# Substitutions in a minibinder against a DUF3391 domain-containing protein

The target is a DUF3391 domain-containing protein from Chitinibacteraceae, possibly a single domain of it.

Target sequence: METRLPVSALQADLFISELDRPWIDTPFLIEGFLLESAEQLEQLKEYCQFVTVDIERSTGGVARWGFLTEKKFSAPPSFRRFNIKQ

Starting binder: NNELSSEEEEELLEEFKKDGKKWMEENKKDMVDFILENGLSLSEGKLILWIIFENLVDALIGVAKRLKKKFSSEMRSYFEKVRKEILDEVAKAQ

Predicted complex (target, then binder):
Amino acid sequence: METRLPVSALQADLFISELDRPWIDTPFLIEGFLLESAEQLEQLKEYCQFVTVDIERSTGGVARWGFLTEKKFSAPPSFRRFNIKQ
Amino acid sequence: NNELSSEEEEELLEEFKKDGKKWMEENKKDMVDFILENGLSLSEGKLILWIIFENLVDALIGVAKRLKKKFSSEMRSYFEKVRKEILDEVAKAQ
């Protein structure tokens, strides 16, 4: 499950899977990383406005909350049934 | 795919929009309670609500697409309002 977030909403333990600009334009050496430090967050805020976060590769409380959120607050079943050809 | 007239497709889309709004209103308190009971900060709460609402919006866009209709900015504005209300309630309780 991937979600686009503004950099102002980022916190530690989020896995950053995509940027809103080419990776080569940033100081990040590897495409995709677990956000672990204040320096990484400052760099994201300096270079980007929005990023894509992969909840399934995120760790700690974020991984737990993402999983529980998906189970508890899924869209109405009727939306899913209508979107699936029966 | 020729089962409904354009007017019938519009009426059905409006029913799904009403169901989405109803779902949101019915789950609003539970979202506040989830954030508070799990000790989430406002920034963590904002993240969780963004995830929930993007999933709902994606499902409604899917419905609109299948009915050959555009997804309106009205629904995004409504969801944004509710998200703000939830965060305000969390802030008051903290």

All structures and binding changes here are computational predictions, not experimental observations.

## Round 1: methionine in place of Leu12, tryptophan in place of Asp19, tyrosine in place of Phe34

Versus the parent (the best design so far), this variant is predicted to be the weaker binder. In the parent, these first-helix residues lie against the target: Leu12 on Phe82, Asp19 on Phe79, and Phe34 on Leu68 and Phe73. Added bulk or a hydroxyl may disturb that fit, but the variant cannot be placed reliably.

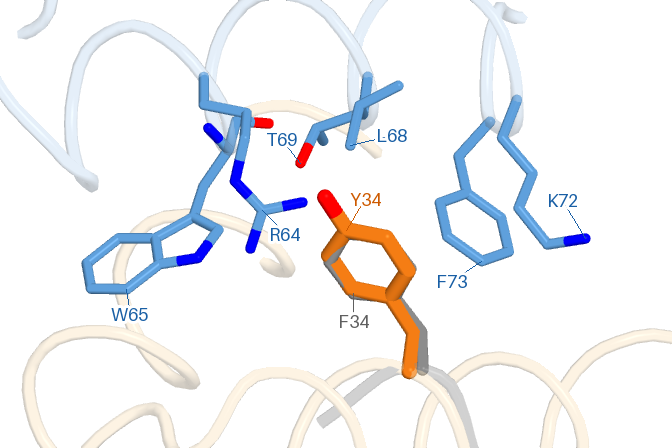
Tyrosine in place of Phe34, overlaid on the parent's pose near target Trp65, Leu68 and Phe73, with the old side chain gray, the new orange and target residues blue. Only one of the repeated predictions is pictured each time, with dashes for its possible hydrogen bonds; the text goes by what most predictions agree on, which may be fewer bonds.

## Round 2: isoleucine in place of Leu40, alanine in place of Leu60

Introduced into the binder, this pair gives a compromised predicted affinity. Loop residue Leu40 rests on target Trp65, and second-helix Leu60 on target Phe79. Different branching or a shorter side chain could loosen those contacts, though no dependable pose emerges.

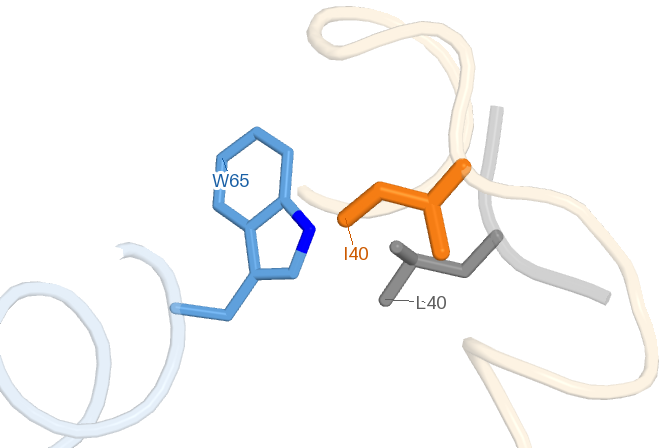
Isoleucine in place of Leu40, beside target Trp65.

## Round 3: leucine in place of Glu44, serine in place of Asn55

As long as these substitutions are included, the binder is expected to track the parent closely. In the second helix, Glu44 only grazes target Gln11, whereas leucine meets target Gly61 and Val62. Serine gives up Asn55's faint contact with target Met1. The added packing brings no evident net benefit, and the parent stays.

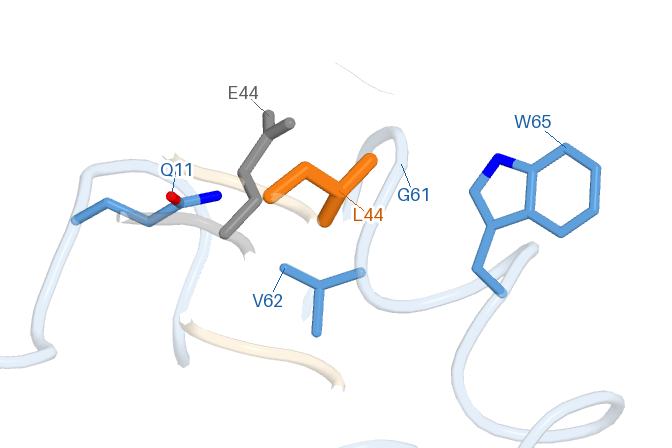
Leucine in place of Glu44, with target Gln11, Gly61, Val62 and Trp65.

## Round 4: leucine in place of Met31, methionine in place of Phe34, glutamate in place of Leu60

Versus the parent, this variant is predicted to be the weaker binder. Met31 and Phe34 normally cover target Phe73, and Leu60 touches target Phe79. Removing a ring and putting charge at a nonpolar contact are plausible costs, but the pose is too uncertain to tell.

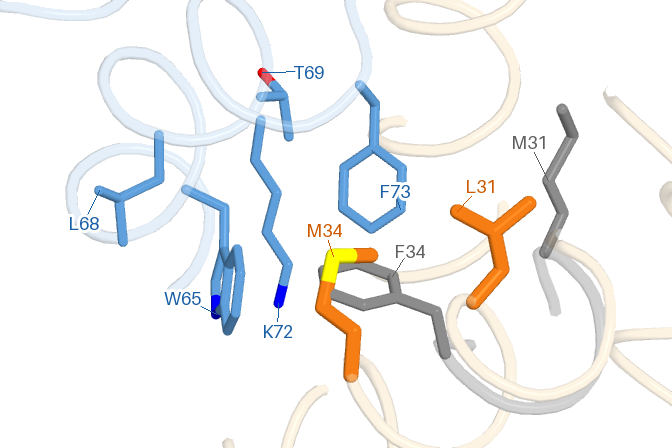
Methionine in place of Phe34 and leucine in place of Met31, near target Leu68 and Phe73.

## Round 5: isoleucine in place of Phe16, leucine in place of Met31

Together these substitutions compromise predicted affinity. The first-helix Phe16 spans target Phe79 and Phe82, which isoleucine may cover less well. Leucine may also fit target Phe73 less readily than flexible methionine. No trustworthy pose settles the question.

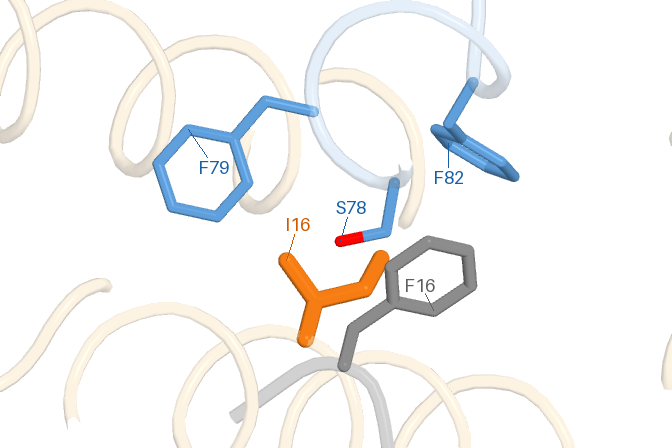
Isoleucine in place of Phe16, near target Phe79 and Phe82.

## Round 6: alanine in place of Phe16, glutamine in place of Asn27

With this pair included, the binder is expected to underperform the parent. Alanine removes the ring facing target Phe79 and Phe82, while glutamine lengthens a side chain lying on target Phe73. Either could matter, and the binding arrangement is again unresolved.

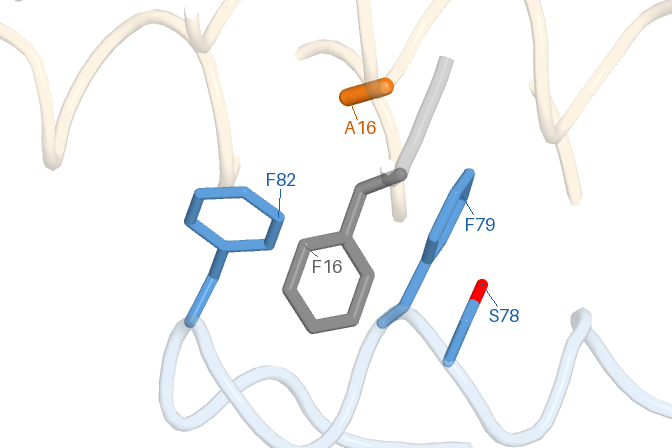
Alanine in place of Phe16, near target Phe79 and Phe82.

## Round 7: methionine in place of Phe16, isoleucine in place of Trp23, leucine in place of Ala59

Versus the parent, this is modelled as the weaker binder. Trp23 lies along target Phe73, Ser74 and Pro76 and hydrogen-bonds to that serine's backbone, which an isoleucine side chain cannot do. The other substitutions alter the packing around target Phe79. Without a credible pose, the causes remain inseparable.

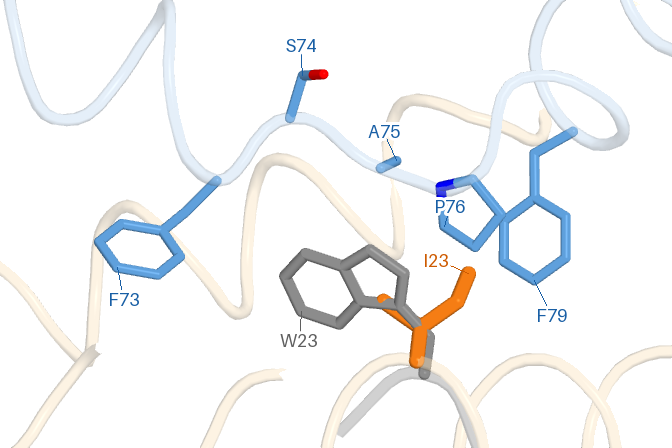
Isoleucine in place of Trp23, overlaid on the parent's pose beside target Phe73, Ser74 and Pro76.

## Round 8: methionine in place of Leu40, alanine in place of Leu47, arginine in place of Glu54

Introduced together, these give a greatly improved predicted affinity. Met40 keeps the contact with target Trp65. In the second helix, Leu47 touched target Leu5, Gln11 and Leu14, whereas alanine sits against target Val62, perhaps letting the helix settle closer. Glu54 had no lasting partner, but arginine lies on target Met1 and forms a salt bridge with target Glu70. Individual contributions are unknown, and all three carry forward in the new parent.

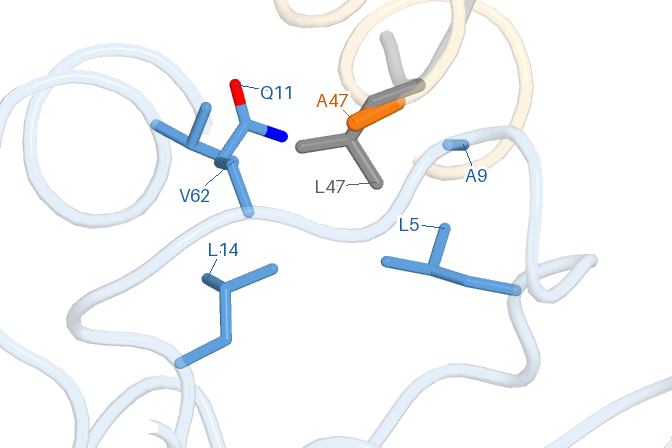
Alanine in place of Leu47, with target Leu5, Gln11, Leu14 and Val62.

## Round 9: methionine in place of Phe16, tyrosine in place of Phe79

With both included, the binder is expected to fall far short of the parent. The binder's Phe16 and its third-helix Phe79 both touch the target's own Phe79. Losing one ring and adding a hydroxyl to the other may disrupt this aromatic cluster, although the variant has no reliable pose.

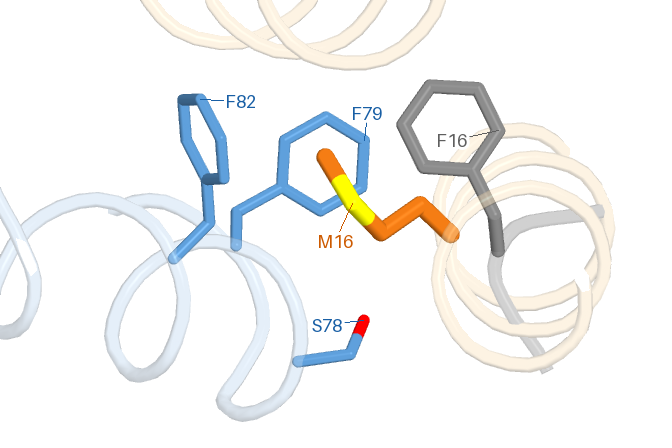
Methionine in place of Phe16, near target Phe79 and Phe82.

## Round 10: phenylalanine in place of Trp50, methionine in place of Arg66

Versus the parent, this is predicted to be an about equally good binder. The smaller ring at second-helix position 50 keeps target Leu5 and Pro6 but loses target Phe50. Methionine rests on target Phe82, as arginine did. Retained nonpolar packing may explain the tolerance, and the parent stays.

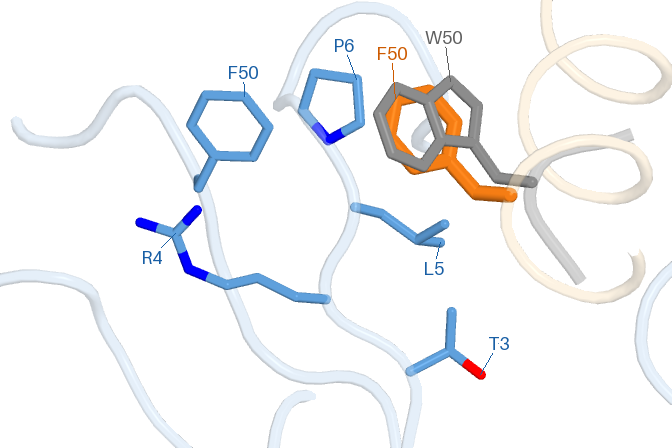
Phenylalanine in place of Trp50, with target Leu5, Pro6 and Phe50.

## Round 11: glutamate in place of Arg83, lysine in place of Ala91

This pair gives a much improved predicted affinity and is carried forward. Neither third-helix position holds a steady target contact before or after. Elsewhere, binder Ser43 gains target Ala9 and a hydrogen bond to Gln11, and binder Lys46 meets target Pro6, while binder Phe16 leaves target Phe82. The effect seems indirect, and the contacts do not reveal its cause.

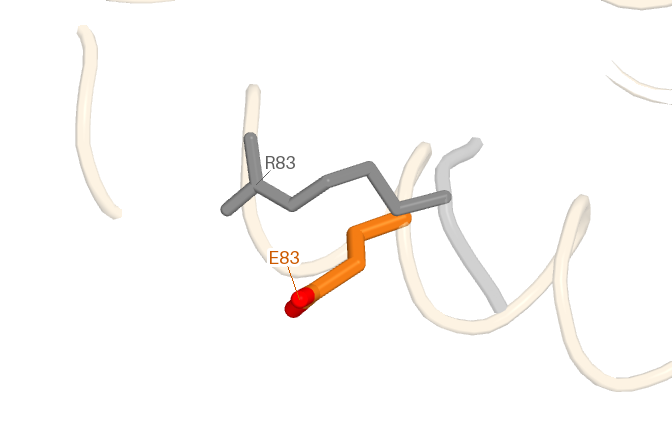
Glutamate in place of Arg83, with no target residue near enough to draw.

## Round 12: lysine in place of Glu10, glutamate in place of Lys21, alanine in place of Glu89

With these included, the binder is expected to underperform the parent. None of the positions steadily touches the target in either design. Yet the pose shifts, and binder Glu44 loses a backbone hydrogen bond to target Gln11. Altered surface charge might be responsible, but direct contacts offer no explanation.

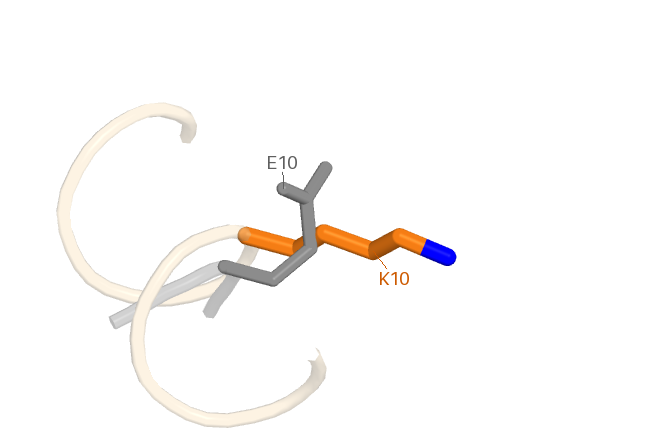
Lysine in place of Glu10, with the parent overlaid on the new pose and no target residue nearby.

## Round 13: alanine in place of Leu42, serine in place of Asp58

Versus the parent, this variant is predicted to bind far more weakly. Neither second-helix residue had a stable target contact, and only the serine now brushes the target, at Leu29. The binder shifts, and its Ser43 and Glu44 lose their hydrogen bonds to target Gln11, which may contribute to the drop.

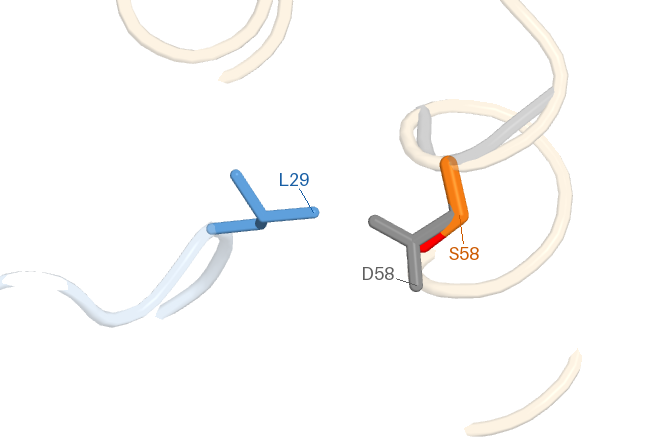
Serine in place of Asp58, near target Leu29, with the parent overlaid on the new pose.

## Round 14: alanine in place of Leu42, alanine in place of Glu89

Introduced together, these improve predicted affinity, and the variant becomes the parent. Neither position engages the target before or after, and binder Lys46 loses a hydrogen bond to target Ser8, so contacts do not explain the gain. Alanine's preference for helices might help. The losses in rounds 12 and 13 now seem more likely to involve the accompanying substitutions.

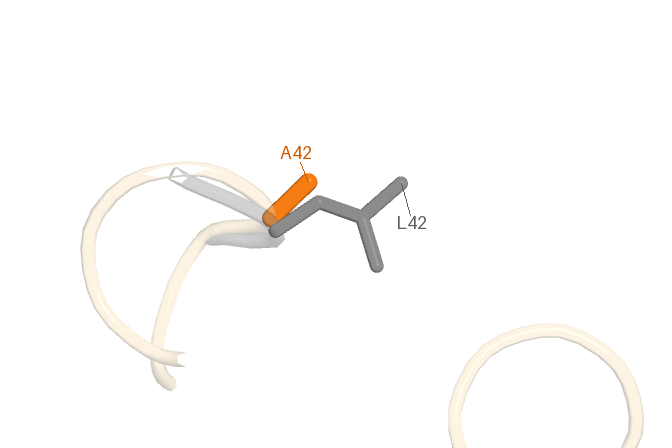
Alanine in place of Leu42, with no target residue near enough to draw.

## Round 15: phenylalanine in place of Trp23, lysine in place of Arg54

With this pair included, the binder is expected to trail the parent by a wide margin. Phenylalanine still covers target Phe73 through Pro76, but lacks the indole NH for bonding to the target Ser74 backbone. Lysine keeps target Glu2 and Thr3 but loses Met1. Aromaticity and charge alone appear insufficient at one or both positions.

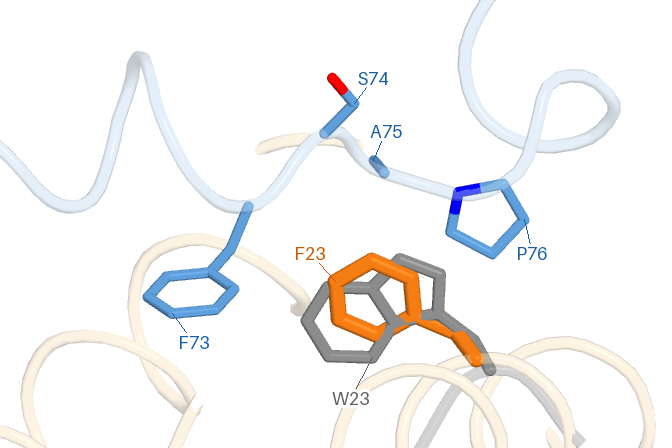
Phenylalanine in place of Trp23, beside target Phe73, Ser74, Ala75 and Pro76.

## Round 16: methionine in place of Phe16, leucine in place of Ile48

Versus the parent, this is modelled as a much weaker binder. Methionine still reaches target Phe79, though without a ring. At second-helix position 48, leucine keeps target Trp65 but trades Val62 for Thr69. Binder Phe34 also loses target Phe73, suggesting that side-chain shape affects the wider fit.

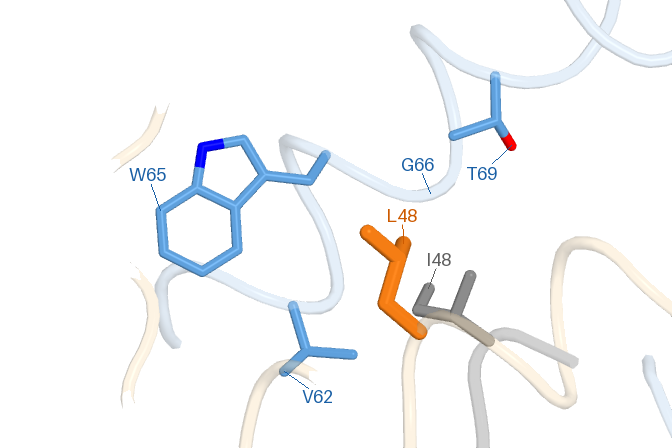
Leucine in place of Ile48, with target Val62, Trp65 and Thr69.

## Round 17: methionine in place of Asp19, tryptophan in place of Ile61

These substitutions compromise predicted affinity. Methionine exchanges Asp19's hydrogen bond to target Ser78 for packing on target Phe79. In the binder's loop, Ile61 skims target Phe82, while tryptophan merely grazes target Arg80. The extra nonpolar bulk may not repay the lost polar contact.

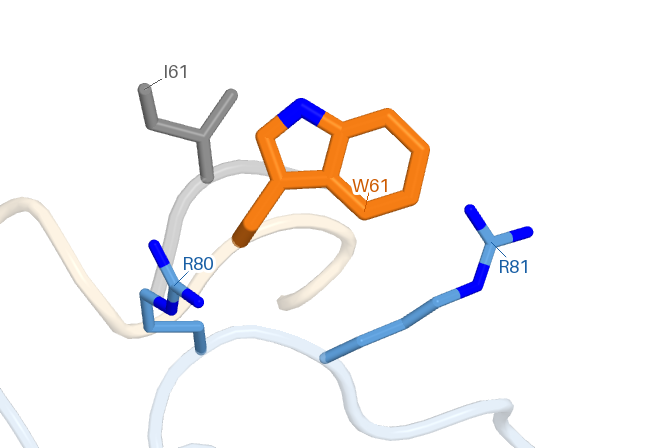
Tryptophan in place of Ile61, near target Arg80 and Arg81.

## What the target wants from a binder

The best design comes from round 14 and is predicted to bind far better than the start, with a confidently modelled interface. It carries Met40, Ala42, Ala47, Arg54, Glu83, Ala89 and Lys91.

Final binder: NNELSSEEEEELLEEFKKDGKKWMEENKKDMVDFILENGMSASEGKAILWIIFRNLVDALIGVAKRLKKKFSSEMRSYFEKVEKEILDAVKKAQ

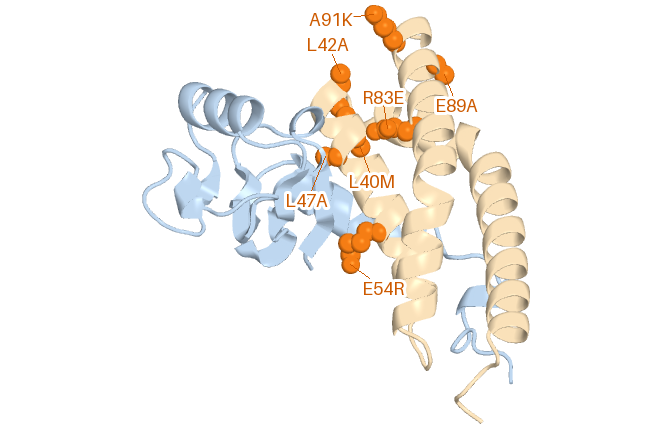
The final complex, with the target pale blue, the binder pale orange and side chains differing from the start as orange spheres.

The predictions favor aromatic and other nonpolar side chains against the target's exposed rings. Binder Phe16, Leu56, Ala59, Leu60 and Phe71 surround target Phe79. Binder Trp23, Met31, Phe34 and Ile52 cover target Phe73, and binder Phe34, Met40 and Ile48 meet target Trp65. Near the target's N-terminus, the favored combination is a small residue at binder position 47, a ring at 50 and arginine at 54.

They also favor keeping the hydrogen bonds from binder Trp23 to target Ser74, binder Asp19 to target Ser78, and binder Ser43 and Glu44 to target Gln11.

Replacing binder Phe16, Trp23, Phe34 or Leu60 looks best avoided: every such variant is predicted to be weaker, although none of these positions was changed alone. Positions away from the interface also deserve care, since substitutions there move predicted binding in both directions.